# Editing a nanobody against an LprI-like protein

The target is the lysozyme inhibitor LprI-like N-terminal domain-containing protein from Rhodobacterales.

Target sequence: MTRGMMIAFALVATAAGADEEFVFHDALVQQCYDNATSGKSQDCVGSAADLCMAQNEGGWSTYGMNFCIGEEFAWWDAVLNREYQRVMAASKQVDTEMAGMQVPSVAGALRDMQRAWIGFRDGTCLYEVSQWSNGTGAGPAHAGCMMRLTAEQALYLAGEGHTQ

Starting nanobody, numbered sequentially: QVQLQESGGGLVQPGGSLRLSCAASGSDVSKFVVGWYRQPPGKQREWVATILTNGFTYYADSVKGRFAISRDNAKNTVYLQMNDLKPEDTAVYYCNAQYRFFESWGQGTQVTVSS

Computed backbone of the complex, before any changes:
Amino acid sequence: MTRGMMIAFALVATAAGADEEFVFHDALVQQCYDNATSGKSQDCVGSAADLCMAQNEGGWSTYGMNFCIGEEFAWWDAVLNREYQRVMAASKQVDTEMAGMQVPSVAGALRDMQRAWIGFRDGTCLYEVSQWSNGTGAGPAHAGCMMRLTAEQALYLAGEGHTQ
Amino acid sequence: QVQLQESGGGLVQPGGSLRLSCAASGSDVSKFVVGWYRQPPGKQREWVATILTNGFTYYADSVKGRFAISRDNAKNTVYLQMNDLKPEDTAVYYCNAQYRFFESWGQGTQVTVSS
Repeated sequence: MTRGMMIAFALVATAAGADEEFVFHDALVQQCYDNATSGKSQDCVGSAADLCMAQNEGGWSTYGMNFCIGEEFAWWDAVLNREYQRVMAASKQVDTEMAGMQVPSVAGALRDMQRAWIGFRDGTCLYEVSQWSNGTGAGPAHAGCMMRLTAEQALYLAGEGHTQ
Repeated sequence: QVQLQESGGGLVQPGGSLRLSCAASGSDVSKFVVGWYRQPPGKQREWVATILTNGFTYYADSVKGRFAISRDNAKNTVYLQMNDLKPEDTAVYYCNAQYRFFESWGQGTQVTVSS
């Protein structure tokens, strides 16, 4: 008898304690990508992360900032990998068509550029983090740097690999 | 170390308008993500609108199309223009400025929409 009422009380208390999942709007990152690849500004990079931090309770804590920035980073990282594979396939096709012509490999140059870029990104973000005195912002600052540079490279590659 | 002071609240009839101001001092407001939040009577504080450092603006669904957030860097002030006010907009309105781990809240301004 009272077991059903106690279960109902427990469900109410559980519901009150479970109302906090962070909202991240992937659609804002997609809109940013569409605007940037149509020749508009990429000032929108980071906006989805910033809104995520502003809109969600606890979003400006270290956990909240790392989560929100990490969500936008993961979006741009997925795009970067997709665009790299697309441009690599196009580059290999060019190399096949040019076999025997003693010209530099396009696929080789793309791979070498991307490896150098990874080193640049990682070094830049380490350098930027090293400049933040007072310590506790290091994680979010690093995540923000990684997200921003990854978005820039993803957008660069989105413009590559096309033929006339 | 930014200090915020809200003003512009008051009593208004349904359908009316108010403009809230969040005047910042001690630092340039343009470096902050600035948001308006409101606490209705007996309810938890809720997000209303945000202006990002890049100038982009975002709104809760309940106020979209009726409210407009803006920033005037020369006056170091963020505004919330509230149009077509409804009784459910009655709340204490707070502004918040966030720069990395630095957070500041204003003291709040009462908005009452009464028919």

All structures and binding effects here are computed predictions, not experimental findings.

## T53→R + Y58→G + Q98→F + F101→Y

Problem: With these edits, does the modelled binder hold the target any differently?

Solution: Yes, it is predicted to hold better, and becomes the parent sequence. In CDR2, previously unengaged position 53 gains a salt bridge to target D50, while G58 largely abandons target L28 and L51. In CDR3, F98 keeps target W60 and adds M65. Y101 trades target T136 and G137 for W132 and A141, and gains backbone hydrogen bonds. No single edit can take the credit.

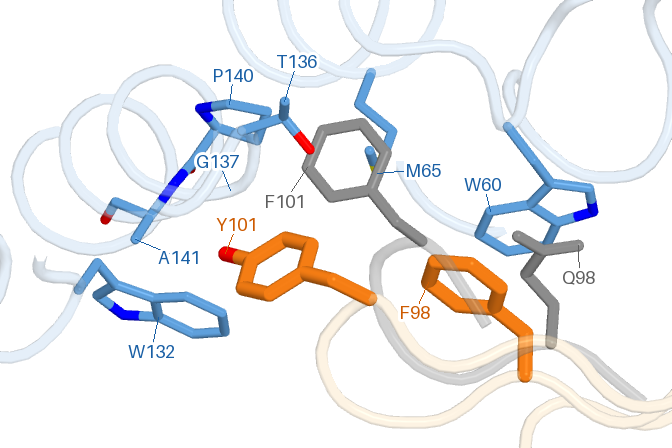
F101→Y and Q98→F near target W60, M65 and W132, with old side chains gray, new ones orange and target residues blue. The close-ups each come from a single predicted structure, whose polar contacts are dashed; the text goes by what most predictions agree on, which may be fewer bonds.

## F56→L + F102→Q

Problem: Is this design predicted to be a stronger binder?

Solution: Yes, stronger in the model, and both edits stay. Binder position 56 grazes target S47 instead of Q31, and position 102 has no stable partner before or after. These contacts do not explain the gain.

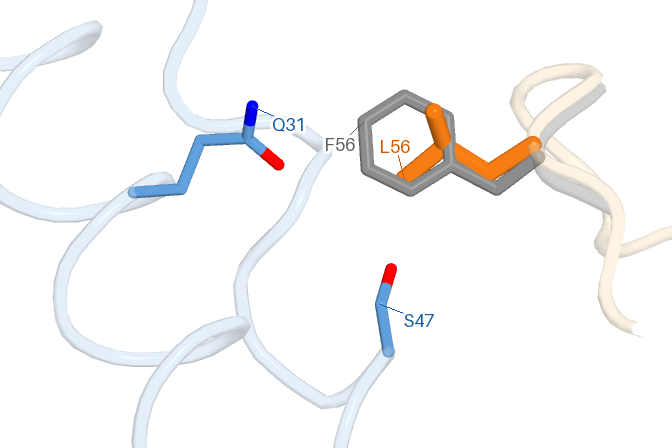
F56→L near target Q31 and S47.

## T50→P

Problem: If built, would this design outbind the parent sequence?

Solution: Probably not; it is predicted to fall far short and is dropped. T50 in CDR2 rests against target A54, whereas the proline design cannot be placed reliably. Proline lacks a backbone NH and may distort the strand.

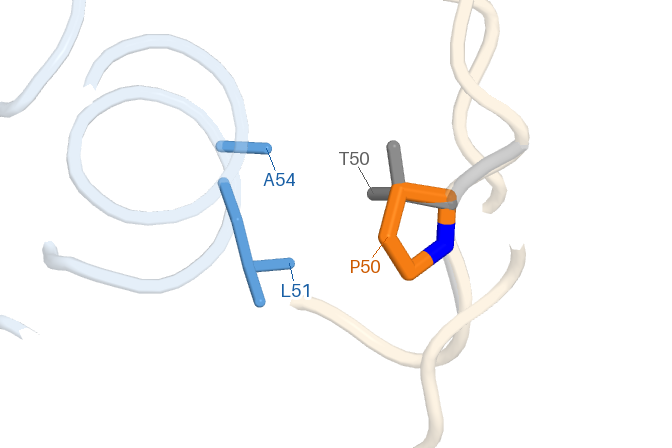
T50→P, overlaid on the parent's pose, near target L51 and A54.

## N54→R + Y101→I

Problem: Do these edits leave predicted binding better or worse?

Solution: Far worse, so neither stays. Binder N54 hydrogen-bonds to target S47, and Y101 lies against target M65, W132, P140 and A141. The new design has no dependable pose, and either edit could be responsible.

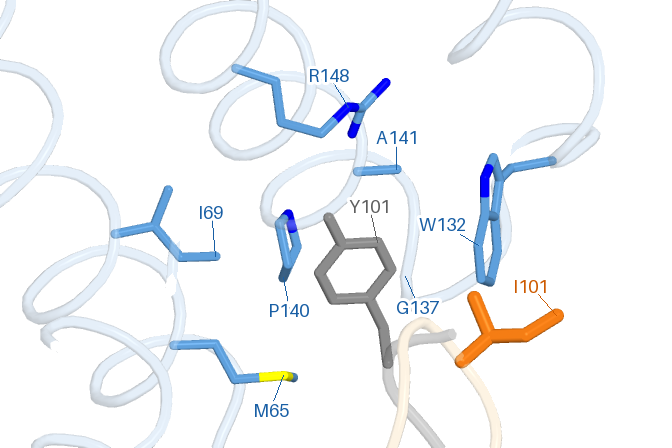
Y101→I, overlaid on the parent's pose, near target M65, W132 and P140.

## R100→D + E103→S

Problem: Are these edits expected to increase affinity?

Solution: Yes, an increase is expected, and both join the parent sequence. D100 settles against target W132, which arginine only brushes, while S103 retains target W60. Elsewhere, binder N96, F98 and Y101 gain target W60, M53 and I69, respectively. The shorter side chains may let CDR3 sit closer.

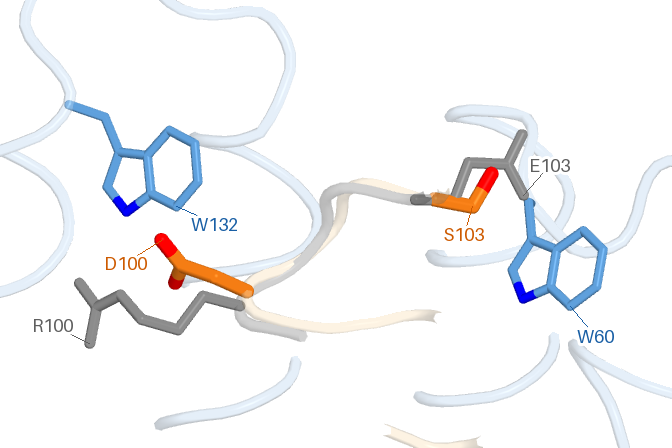
E103→S and R100→D near target W60 and W132.

## V33→I + N96→Y + D100→Y + Y101→W

Problem: Is the predicted effect on affinity enhancing, neutral or detrimental?

Solution: Strongly detrimental; the parent sequence stands. I33 adds target W60 and Y96 keeps it, but Y100 loses target W132, W101 loses target I69, and F98 leaves target M53. Enlarging all four side chains may crowd the interface.

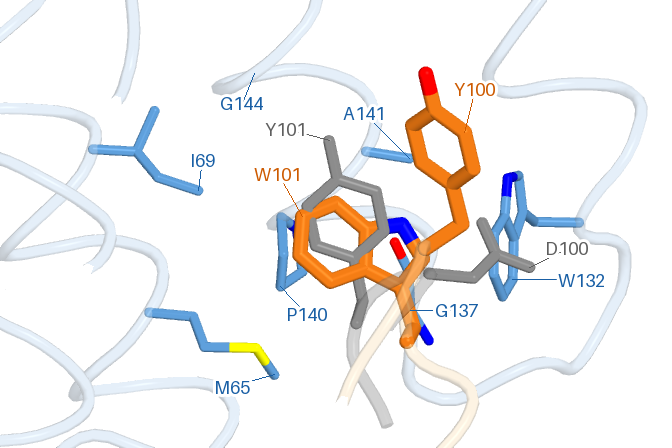
Y101→W and D100→Y near target I69, W132 and P140.

## L52→D + Y101→V

Problem: Does swapping these in change the binder's predicted hold?

Solution: Yes, it loses much of its modelled hold and is discarded. No trustworthy pose emerges. Binder L52 lies against target S47 and D50, so aspartate there may be repelled, while valine probably cannot span the surface that Y101 covers.

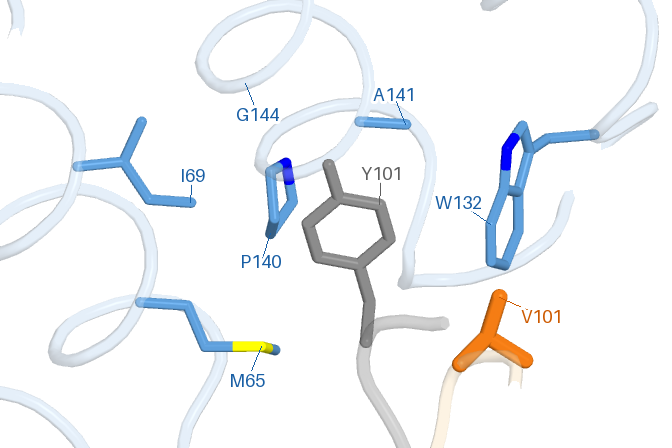
Y101→V, overlaid on the parent's pose, near target M65, W132 and P140.

## S103→L

Problem: Does this edit make a stronger binder in the model?

Solution: Yes, predicted binding is stronger, and L103 is carried forward. Both residues touch target W60, but leucine offers the indole ring more nonpolar surface. That plausibly outweighs binder N96 losing target W60 and Y101 losing target I69.

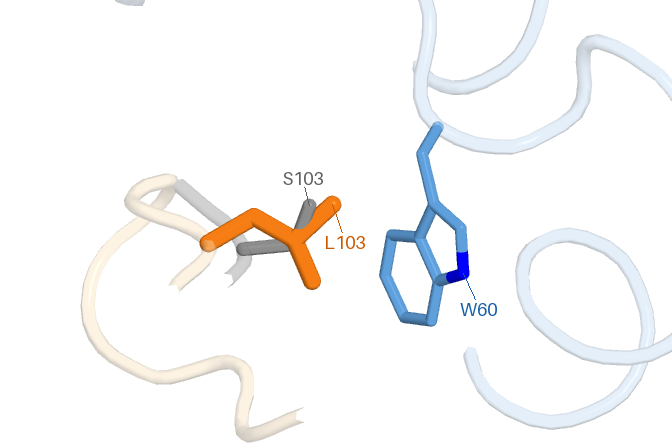
S103→L beside target W60.

## L52→Q + Y101→L

Problem: Would this design, once made, beat the parent sequence at binding?

Solution: Probably not; it is predicted to trail badly and is set aside. Its placement is uncertain. Glutamine makes position 52 polar, and leucine lacks both the ring that meets target W132 and the hydroxyl now bonded to target R148.

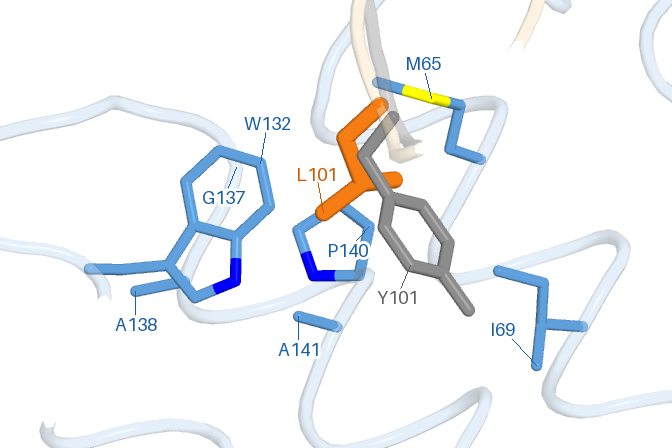
Y101→L, overlaid on the parent's pose, near target W132, P140 and A141.

## R53→S + Y101→F

Problem: Is computed binding better or worse than for the parent sequence?

Solution: Worse, so neither edit is kept. S53 loses the salt bridge to target D50. F101 still meets target W132, P140 and A141 but cannot hydrogen-bond to R148, and binder F98 loses target M53. Any of these losses may matter.

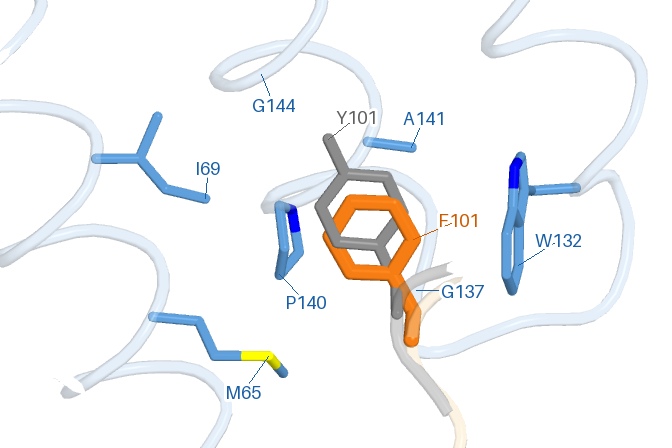
Y101→F near target W132, P140 and A141.

## G58→Y + Q102→R

Problem: Should we expect higher affinity from these edits?

Solution: No, little change is expected, and the parent sequence stays. Y58 regains target L28 and L51, and R102 firms up a marginal contact with target W132. However, binder W47 loses target L51, and L52 loses target S47 and D50, so gains and losses may cancel.

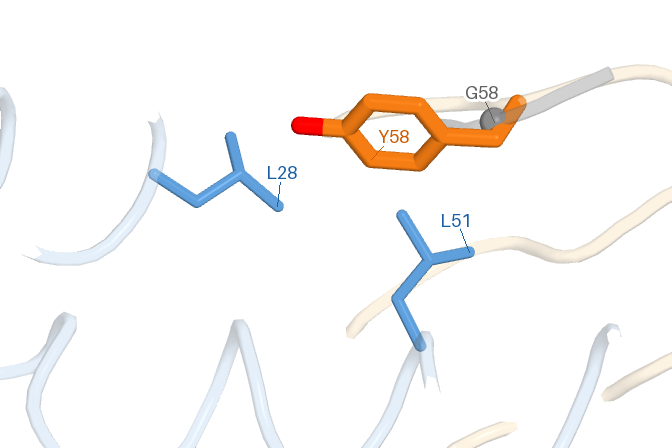
G58→Y near target L28 and L51.

## D28→I + L103→E

Problem: Classify the modelled effect on affinity: enhancing, neutral or detrimental?

Solution: Severely detrimental, and both edits are dropped. Binder position 28 in CDR1 has no lasting target contact either way. E103 still touches target W60, but charge against that ring is the likelier cause, though not isolated here.

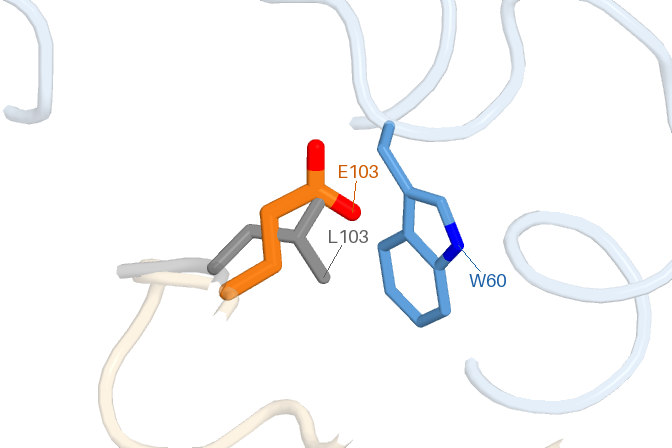
L103→E beside target W60.

## L52→Q + L103→Y

Problem: With this pair, does the binder grip the target differently?

Solution: Yes, its predicted grip is far weaker, and the pair is rejected. The parent's leucines cover target S47, D50 and W60, whereas this design finds no convincing pose. Polarity at 52 or bulk at 103 could be to blame.

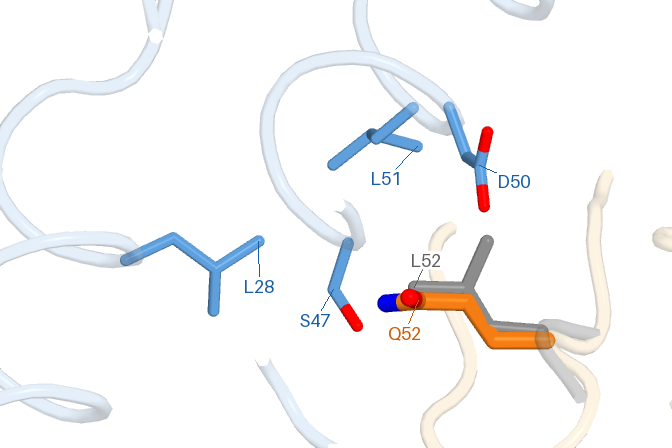
L52→Q, overlaid on the parent's pose, near target S47, D50 and L51.

## V33→W + T50→S + L52→V + L103→K

Problem: Is this combination a stronger predicted binder?

Solution: No, it is modelled as much weaker and is not kept. The replaced residues contact target S47, D50, A54 and W60. Without a reliable new pose, crowding by tryptophan, lost packing and lysine's charge all remain possible causes.

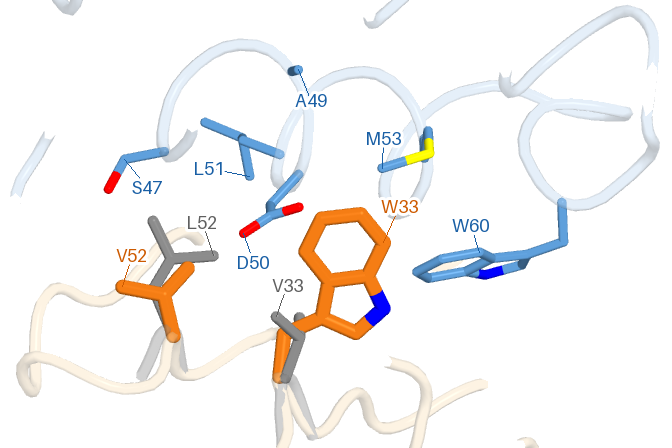
V33→W and L52→V, overlaid on the parent's pose, near target S47, D50 and W60.

## R53→S + F98→E

Problem: Assuming it were built, would this design bind better than the parent sequence?

Solution: Probably not; predictions put it far behind, so it is dropped. S53 gives up the salt bridge to target D50. E98 keeps target W60 but loses M53 and M65, and brings negative charge near that same aspartate, probably causing repulsion.

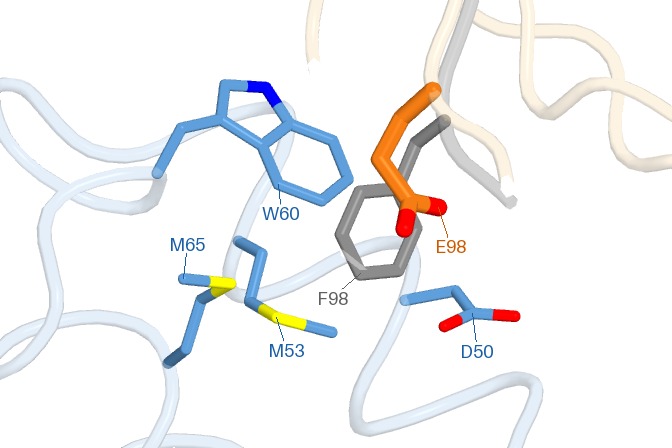
F98→E near target D50, M53, W60 and M65.

## L52→Q + Y101→I

Problem: Does modelled binding come out better or worse?

Solution: Much worse, leaving the parent sequence unchanged. The design cannot be positioned with confidence. It may miss leucine's packing on the target helix, tyrosine's ring and hydroxyl, or both.

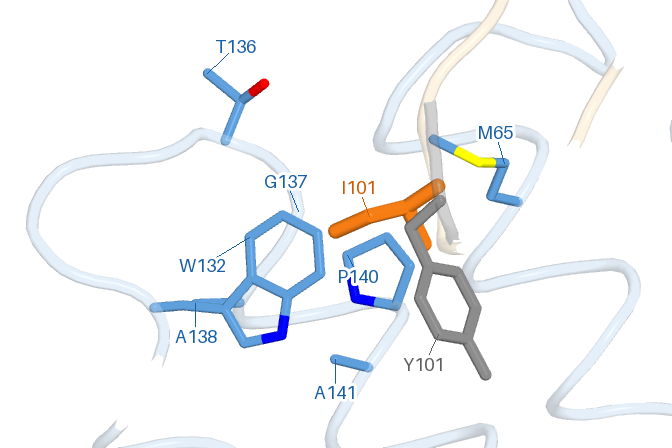
Y101→I, overlaid on the parent's pose, near target W132, P140 and A141.

## L52→Y + D100→V

Problem: Is affinity expected to rise?

Solution: No, a large decrease is expected, and neither edit stays. The new pose is unresolved. Binder D100 now only skims target W132, so a bulky tyrosine against target S47 and D50 seems the likelier cause.

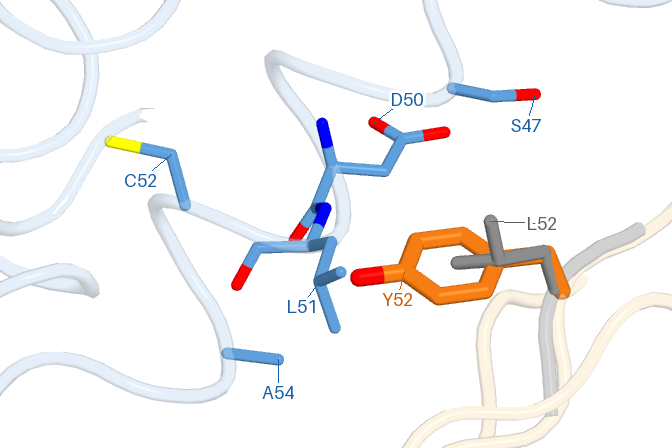
L52→Y, overlaid on the parent's pose, near target S47, D50 and L51.

## F98→T

Problem: Is this edit enhancing, neutral or detrimental for predicted affinity?

Solution: Detrimental, so F98 stays. Threonine keeps target W60 but loses M53 and M65. Binder Y101 picks up both methionines and target I69 while leaving W132, apparently an incomplete substitute for the missing ring.

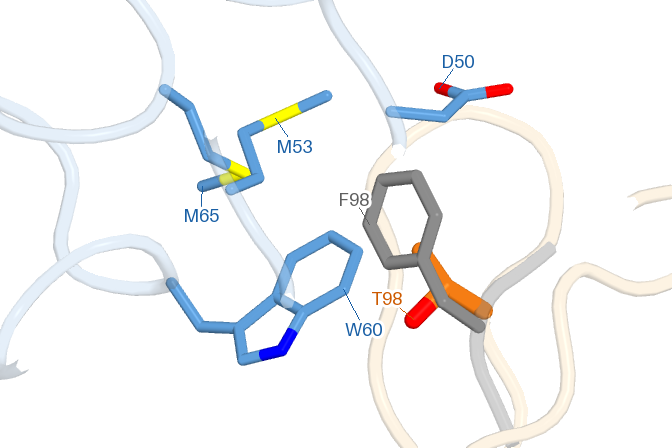
F98→T near target D50, M53, W60 and M65.

## What the target wants

The best design carries T53→R + F56→L + Y58→G + Q98→F + R100→D + F101→Y + F102→Q + E103→L. It has a confidently modelled interface and is predicted to bind far better than the start.

Final sequence: QVQLQESGGGLVQPGGSLRLSCAASGSDVSKFVVGWYRQPPGKQREWVATILRNGLTGYADSVKGRFAISRDNAKNTVYLQMNDLKPEDTAVYYCNAFYDYQLSWGQGTQVTVSS

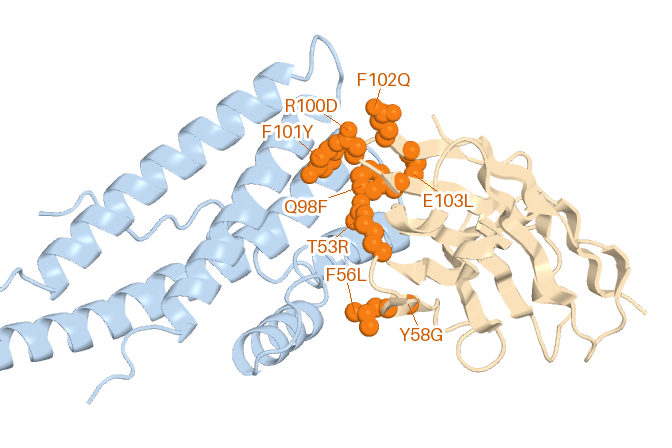
The final complex, with the target pale blue, the binder pale orange and changed side chains as orange spheres.

The predictions favor nonpolar CDR3 side chains around target W60. Single edits support leucine at binder position 103 and phenylalanine at 98, which also reaches target M53 and M65. Combined edits suggest tyrosine at 101, with its ring against target W132, P140 and A141 and a hydrogen bond to R148.

Along the target helix from S47 to Q55, the favored binder has R53 pairing with target D50, medium-sized nonpolar L52, and compact V33 and T50, supported by framework Y37 and W47. Every design replacing L52 fares far worse, though none changes it alone.

The predictions argue against proline at binder position 50 and a small polar residue at 98. Less directly, they disfavor acidic groups near target D50, charge at 103, non-aromatic residues at 101, and enlarging several interface residues at once.